The target was a BlaI/MecI/CopY family transcriptional regulator from Tessaracoccus sp. OH4464_COT-324, possibly a single domain of it.

Target sequence: MVRMAPRGELEQRVMELLWAAQQPRTVAELHAELLAQRSLAYTTVMTVLDRLAKKGMASRRLVNRAWRYEPAEPQHIVVAREMHQHLVGLAPEMRDKVLARFQQLLDG

Starting antibody Fv, with heavy (HC) and light (LC) chains each numbered sequentially: VH: QVQLQESGPGLVAPSQSLSITCTVSGFSLTDYIVNWVRQPPGKGLEWLGMIDNKGNPTYNSALKSRLSISKDNSKSQVFLKMNSLHTDDTARYYCAREIQRIIDYWGQGTTLTVSS VL: DIVLTQSPASLSASVGETVTITCRASGNVDIYLAWYQQKQGKSPQLLVYYPQYLADGVPSRFSGSGSGTQYSLKINSLQPDDFGSYYCQHIDADTVTFGGGTKLEIK

Computed backbone of the complex, before any changes:
Amino acid sequence: MVRMAPRGELEQRVMELLWAAQQPRTVAELHAELLAQRSLAYTTVMTVLDRLAKKGMASRRLVNRAWRYEPAEPQHIVVAREMHQHLVGLAPEMRDKVLARFQQLLDG
Amino acid sequence: QVQLQESGPGLVAPSQSLSITCTVSGFSLTDYIVNWVRQPPGKGLEWLGMIDNKGNPTYNSALKSRLSISKDNSKSQVFLKMNSLHTDDTARYYCAREIQRIIDYWGQGTTLTVSS
Amino acid sequence: DIVLTQSPASLSASVGETVTITCRASGNVDIYLAWYQQKQGKSPQLLVYYPQYLADGVPSRFSGSGSGTQYSLKINSLQPDDFGSYYCQHIDADTVTFGGGTKLEIK
């Protein structure tokens, strides 16, 4: 059984920005967007992106001498995998109850 | 810690060739661009060229015919070769790391003297 | 190709003074303008990038500003350790360009 390590708050926010983006983003673009919400150093954004790339959550390409980042996988694939990890080890009956309850939460 | 260190011959005769090695540590050459820059005694900085993360070089157009930049990722080394040396090539030669169009770390440099 | 013209070429100032060094670009450099400090006998060190951000460990008495083709480096309350040469620099897709430098001497 493989357990996923929790993403930090900033890592999650960066992934959300990458998934919402229409195209790959530079560190400068991500930094500017994050500055609108919180004070942080440019090098902090670089470090977070390096960690996400190391985890296989993001990939990068060099375009016109600037690194551009994008999600390694679409958000729904990643979220579905994370949800599935919470179901691993559950008996079939308990899994079915959990999924039924989850659908009720969505309908609220 | 990020470090770059240049190593070269020091003294070379005119018309000969130069080889300088830049050895890096604290980062991977597959993630960063490395630039070569020189500085003649008492003068300003002159960019020579770079090599990108995939090993593709770009050169200063004025010097392109005499320059070759390559690297060995497994040895963490970048190489500068310059042919047909002139006394005007006497300078301190630097390698420097680049990310996102920012050159953030420089080596200490190595001095090349081109003299008979 | 972009040309960077620095002024002045040399400057003498006293400890405690405020100095400004300028860099004029022959064309628009977008955000890709940086400043380097080079002390006598040492390698250049990154001081300011993306015209206004201080590199790690750089004192807040340094500041960069500008846009388009006109850029400035300002040093408030000059210290003895600040003397040396200063270079502006631009990177585009194909080239790196340096200004001619400004030598700052302490009076």

All structures and outcomes below were computed predictions, and none was confirmed by experiment.

The first trial changed HC Ile102 to Leu in CDR-H3 and LC Tyr50 to Phe in CDR-L2. The starting antibody could not be placed reliably on the target, so neither old residue had known contacts. Together, the substitutions were expected to leave affinity about the same, and they were not kept. In the variant, LC Phe50 lay against target Tyr42, while HC Leu102 grazed target Tyr42 and Met46.

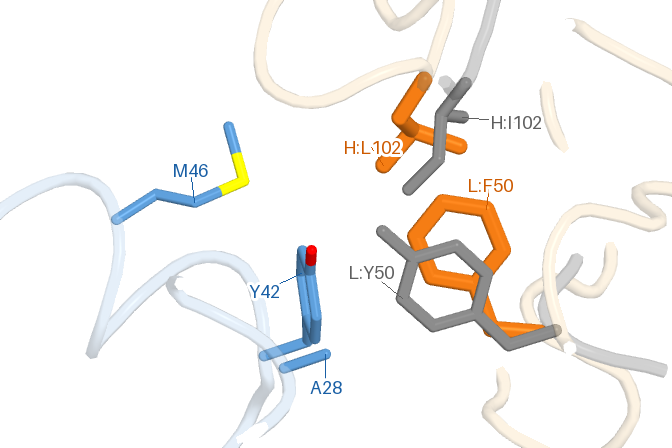
HC Ile102 to Leu and LC Tyr50 to Phe with target Ala28, Tyr42 and Met46, showing old side chains in gray, new ones in orange and target residues in blue. Each close-up shows one of several predicted models, with close polar atoms joined by dashes; the description keeps to bonds found in a majority of the models.

Trial 2 paired HC Glu98 to Gln in CDR-H3 with LC Ile31 to Tyr in CDR-L1, again with no dependable contacts for the old residues. This pair was expected to reduce affinity and was dropped. The variant also lacked a reliable binding position, so contacts could not explain the result, and the lost charge could not be separated from the added ring.

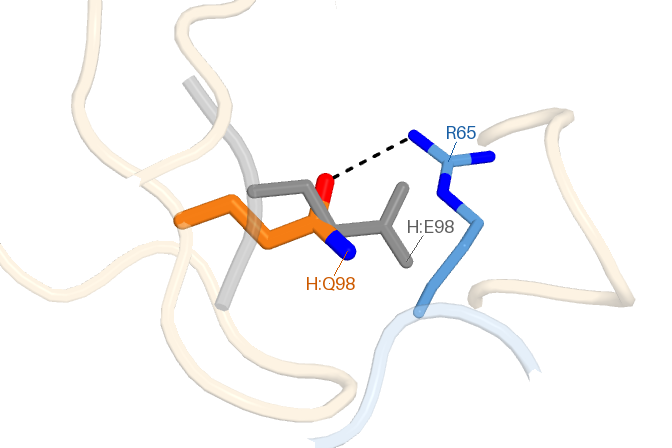
HC Glu98 to Gln, shown with target Arg65.

Trial 3 changed HC Ile33 to Leu in CDR-H1, whose contacts were likewise undefined. The substitution was expected to enhance affinity, and the variant became the parent sequence. The antibody now had a defined position, with HC Leu33 lightly touching target Leu62 and Arg65. Leucine is the same size as isoleucine but branches farther from the backbone, so the gain probably came from a better-fitting shape.

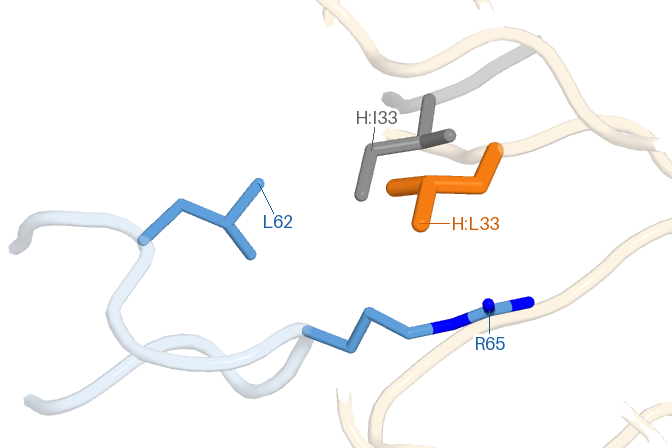
HC Ile33 to Leu, shown with target Leu62 and Arg65.

In trial 4, HC Thr58 to Asp altered a CDR-H2 residue that made no consistent contact with the target. No real change in affinity was expected, and the parent sequence stood. The aspartate found no partner either, which probably explained the indifference. Elsewhere, a hydrogen bond from LC Asp56 to target Thr43 disappeared at no apparent cost.

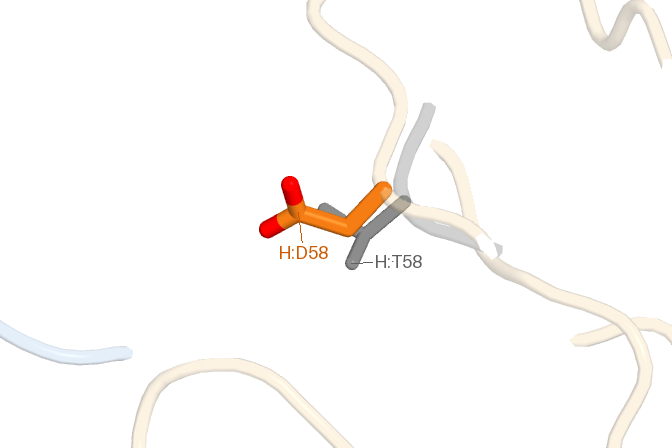
HC Thr58 to Asp, with no target residue near enough to be drawn.

Trial 5 tested LC Ile31 to Met, where the isoleucine just brushed target Ala28. Affinity was expected to hold steady, so isoleucine stayed. Methionine made the same faint contact, suggesting that this edge of the interface had little use for a longer, more flexible hydrophobic chain.

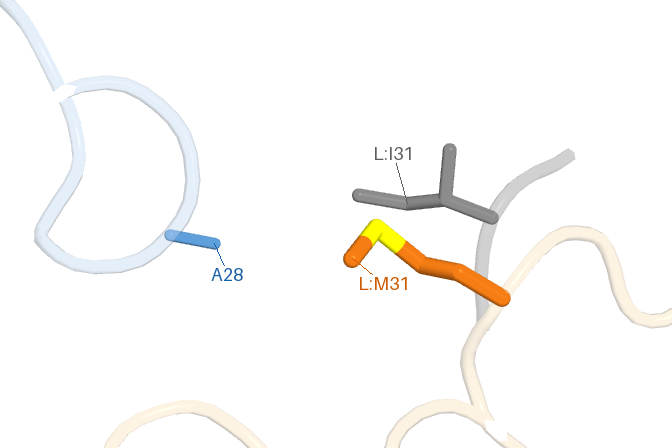
LC Ile31 to Met, shown with target Ala28.

Trial 6 changed HC Leu33 to Tyr, replacing the light contact with target Leu62 and Arg65. This was expected to reduce affinity sharply, and leucine was retained. The antibody could no longer be placed with confidence. Taken with the isoleucine result, this suggested a site sensitive to shape, where leucine fitted better than either an early branch or a large, rigid ring.

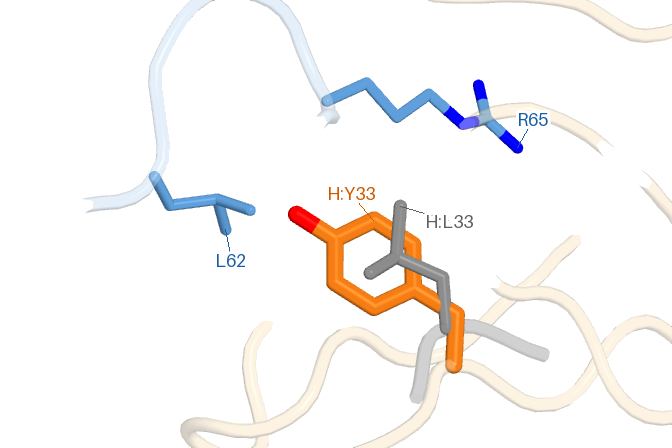
HC Leu33 to Tyr, shown with target Leu62 and Arg65.

Trial 7 moved to CDR-L3 with LC Asp92 to Phe, at a residue that only skimmed target Arg65. The expected affinity was essentially unchanged, and the substitution was set aside. Phenylalanine touched the arginine just as lightly. Since removing the negative charge cost nothing evident, the aspartate had probably not been pairing with it.

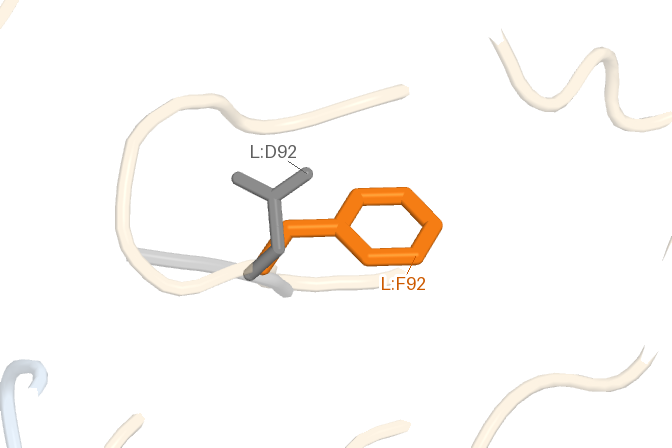
LC Asp92 to Phe, with no target residue near enough to be drawn.

In trial 8, LC Thr95 to Asp added a charge at another CDR-L3 position in marginal contact with target Arg65. It was expected to have little effect on affinity and was not adopted. The contact stayed marginal and no salt bridge formed, presumably because the carboxylate lacked the necessary distance or direction.

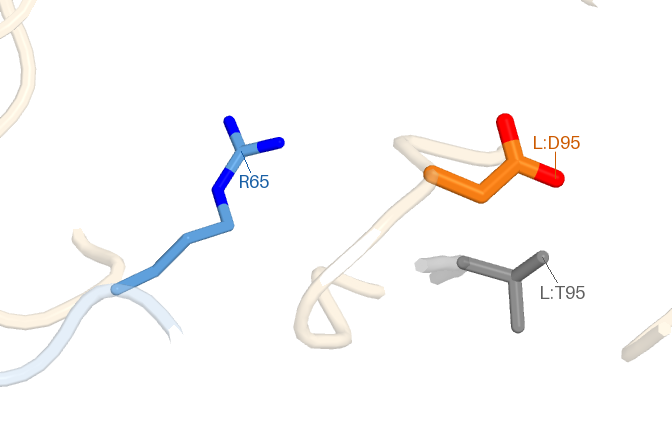
LC Thr95 to Asp, shown with target Arg65.

Trial 9 changed LC Asp92 to Tyr, revisiting its glancing contact with target Arg65. The variant was expected to match the parent sequence in affinity and did not replace it. Tyrosine also only grazed the arginine, while HC Ile99 lost its packing against target Trp67. With an acid and two aromatics faring alike, the side chain at LC position 92 appeared to matter little.

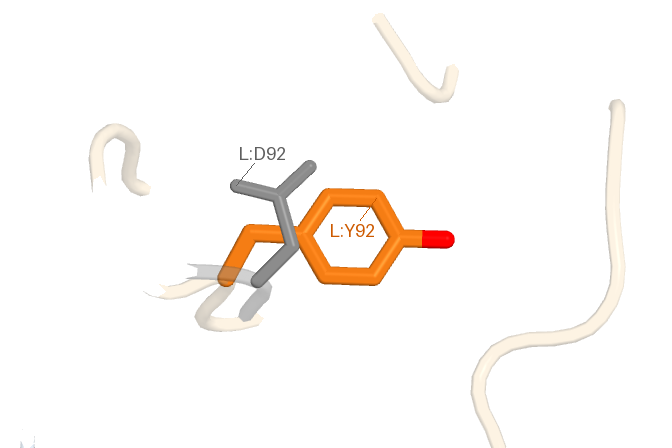
LC Asp92 to Tyr, with no target residue near enough to be drawn.

Trial 10 combined HC Asn35 to Trp in CDR-H1 with HC Glu98 to Tyr. The asparagine had donated or accepted a hydrogen bond with target Arg65, and the glutamate had formed a salt bridge to the same residue. The pair was expected to reduce affinity greatly and was discarded. No credible binding position remained. Two bulky rings had probably both crowded the arginine and deprived it of polar partners, although neither was tested alone. Trial 2, which also removed this glutamate, was consistent with that reading.

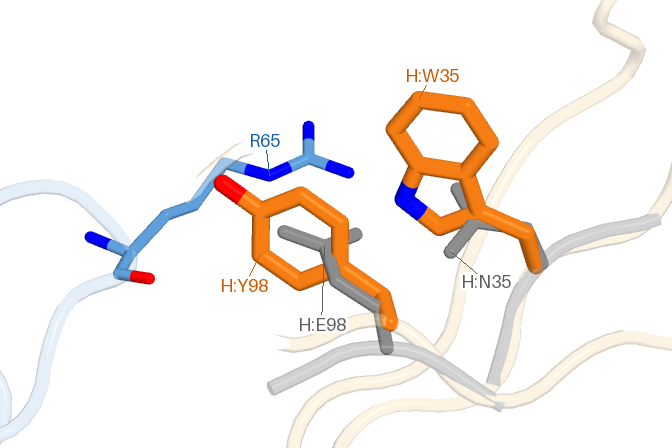
HC Asn35 to Trp and HC Glu98 to Tyr with target Arg65, the variant laid onto the earlier design's pose.

Trial 11 made two substitutions, HC Asn53 to Asp in CDR-H2 and LC Val96 to Thr in CDR-L3. The asparagine had rested against target Trp67, and the valine had scarcely reached target Arg65. The combination was expected to enhance affinity, and both entered the parent sequence. HC Asp53 kept the tryptophan contact, while LC Thr96 hydrogen-bonded to target Arg65, as did the backbones of LC Asp92 and Thr95. A like-charge approach between HC Asp31 and target Asp50 also vanished, along with HC Ile99's packing on target Trp67 and LC Asp56's hydrogen bond to target Thr43. Threonine offers a hydroxyl in a valine-like shape, so better bonding around the arginine was a plausible cause, but neither substitution could be credited alone.

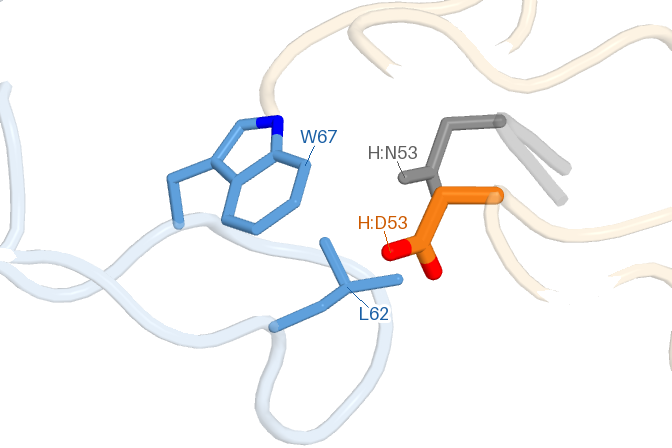
HC Asn53 to Asp, shown with target Leu62 and Trp67.

Trial 12 changed LC Tyr49 to Trp, at a framework position that packed against target Tyr42. Neither a gain nor a loss of affinity was expected, and tyrosine remained. The larger ring contacted target Thr43 as well as Tyr42, but neighboring LC Tyr50 lost its hydrogen bond to target Tyr42. The two effects may have cancelled, or both may have been small.

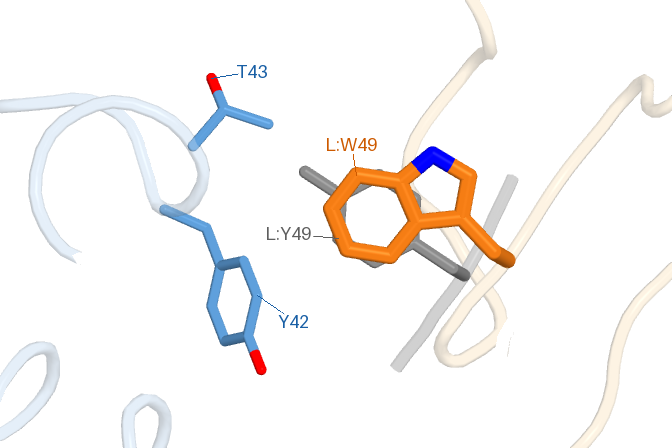
LC Tyr49 to Trp, shown with target Tyr42 and Thr43.

Trial 13 joined HC Asp31 to Glu in CDR-H1 with LC Asp56 to Leu in CDR-L2. HC Asp31 had made a salt bridge to target Arg60 and a backbone hydrogen bond to target Trp67, whereas LC Asp56 had only a slight contact with target Thr43. The substitutions were expected to reduce affinity, and neither was kept. HC Glu31 preserved the backbone bond but lost the salt bridge, LC Leu56 had no consistent contact, and LC Tyr53 gained packing on target Leu35. Glutamate's extra carbon may have misplaced the charge, though the leucine could also have contributed.

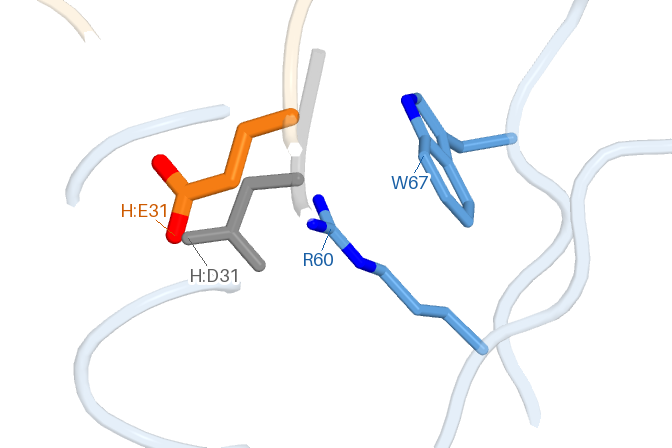
HC Asp31 to Glu, shown with target Arg60 and Trp67.

In trial 14, HC Asp53 to Tyr replaced a small residue lying against target Trp67. A large reduction in affinity was expected, so aspartate stayed. Yet the tyrosine packed on both target Leu62 and Trp67, and HC Ile99 regained its contact with that tryptophan. LC Tyr50 lost its hydrogen bond to target Tyr42, but the same loss had been tolerated in trial 12. The contacts therefore did not explain the drop, though the ring may have been too bulky for a site that accepted asparagine and aspartate.

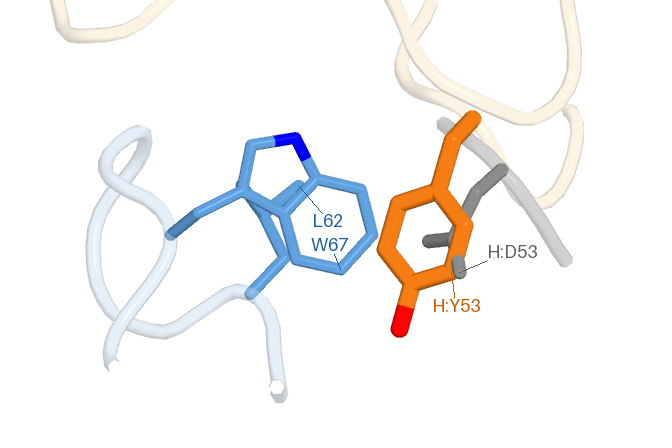
HC Asp53 to Tyr, shown with target Leu62 and Trp67.

Trial 15 changed HC Gln100 to Asn in CDR-H3. The glutamine had packed against target Val27, Ala66 and Trp67 and hydrogen-bonded to that tryptophan's backbone. Shortening it was expected to enhance affinity, and the substitution was carried forward. Asparagine gave up the packing but kept the backbone bond and added a hydrogen bond to target Tyr42. The shorter chain probably positioned its amide to serve both partners.

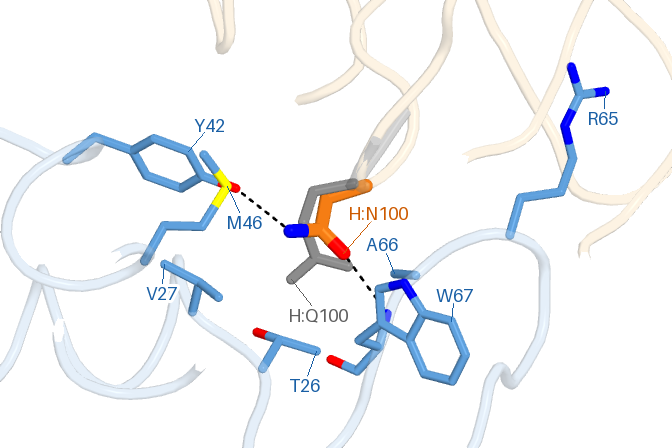
HC Gln100 to Asn, shown with nearby target residues including Val27, Tyr42, Ala66 and Trp67.

The best design overall thus carried HC Ile33 to Leu, HC Asn53 to Asp, HC Gln100 to Asn and LC Val96 to Thr. It was expected to enhance affinity greatly over the start, although its modelled interface was only moderately confident.

Final sequence: VH: QVQLQESGPGLVAPSQSLSITCTVSGFSLTDYLVNWVRQPPGKGLEWLGMIDDKGNPTYNSALKSRLSISKDNSKSQVFLKMNSLHTDDTARYYCAREINRIIDYWGQGTTLTVSS VL: DIVLTQSPASLSASVGETVTITCRASGNVDIYLAWYQQKQGKSPQLLVYYPQYLADGVPSRFSGSGSGTQYSLKINSLQPDDFGSYYCQHIDADTTTFGGGTKLEIK

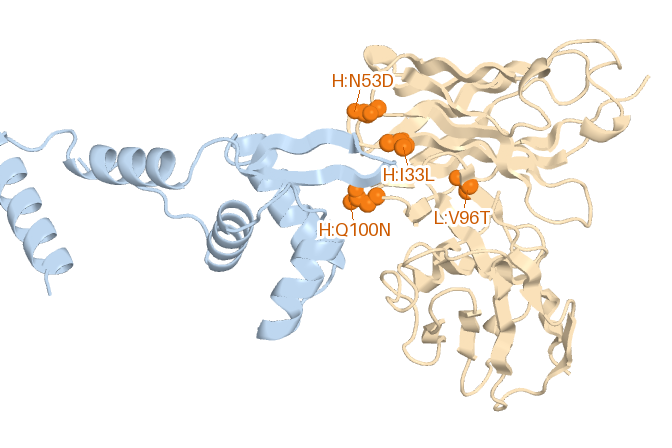
The whole final complex, with the target in pale blue, the antibody in pale orange and side chains that differ from the start as orange spheres.

Above all, the predictions favored surrounding target Arg65 with compact polar partners: an acid at HC Glu98, hydrogen bonds from HC Asn35 and LC Thr96, and backbone bonds from LC Asp92, LC Thr95 and HC Arg101. Aliphatic packing from HC Leu33, HC Met50 and LC Ile91 completed that site.

On either side of the arginine, they favored HC Asp31 reaching target Arg60, a small residue at HC position 53 against target Trp67, and the short amide of HC Asn100 linking that tryptophan's backbone to target Tyr42. Target Tyr42 was covered by the aromatic rings of LC Tyr49, Tyr50 and Tyr53 and by HC Ile102, while HC Ile99 packed on target Met46.

The predictions disfavored large rings at HC positions 33 and 53 and, on evidence from paired substitutions only, rings at HC 35 and 98, loss of the HC Glu98 charge and lengthening of HC Asp31. Single substitutions at HC 58 and LC 31, 49, 92 and 95 offered little. What this target favored was side chains of similar or smaller size, with precisely placed branches and polar groups.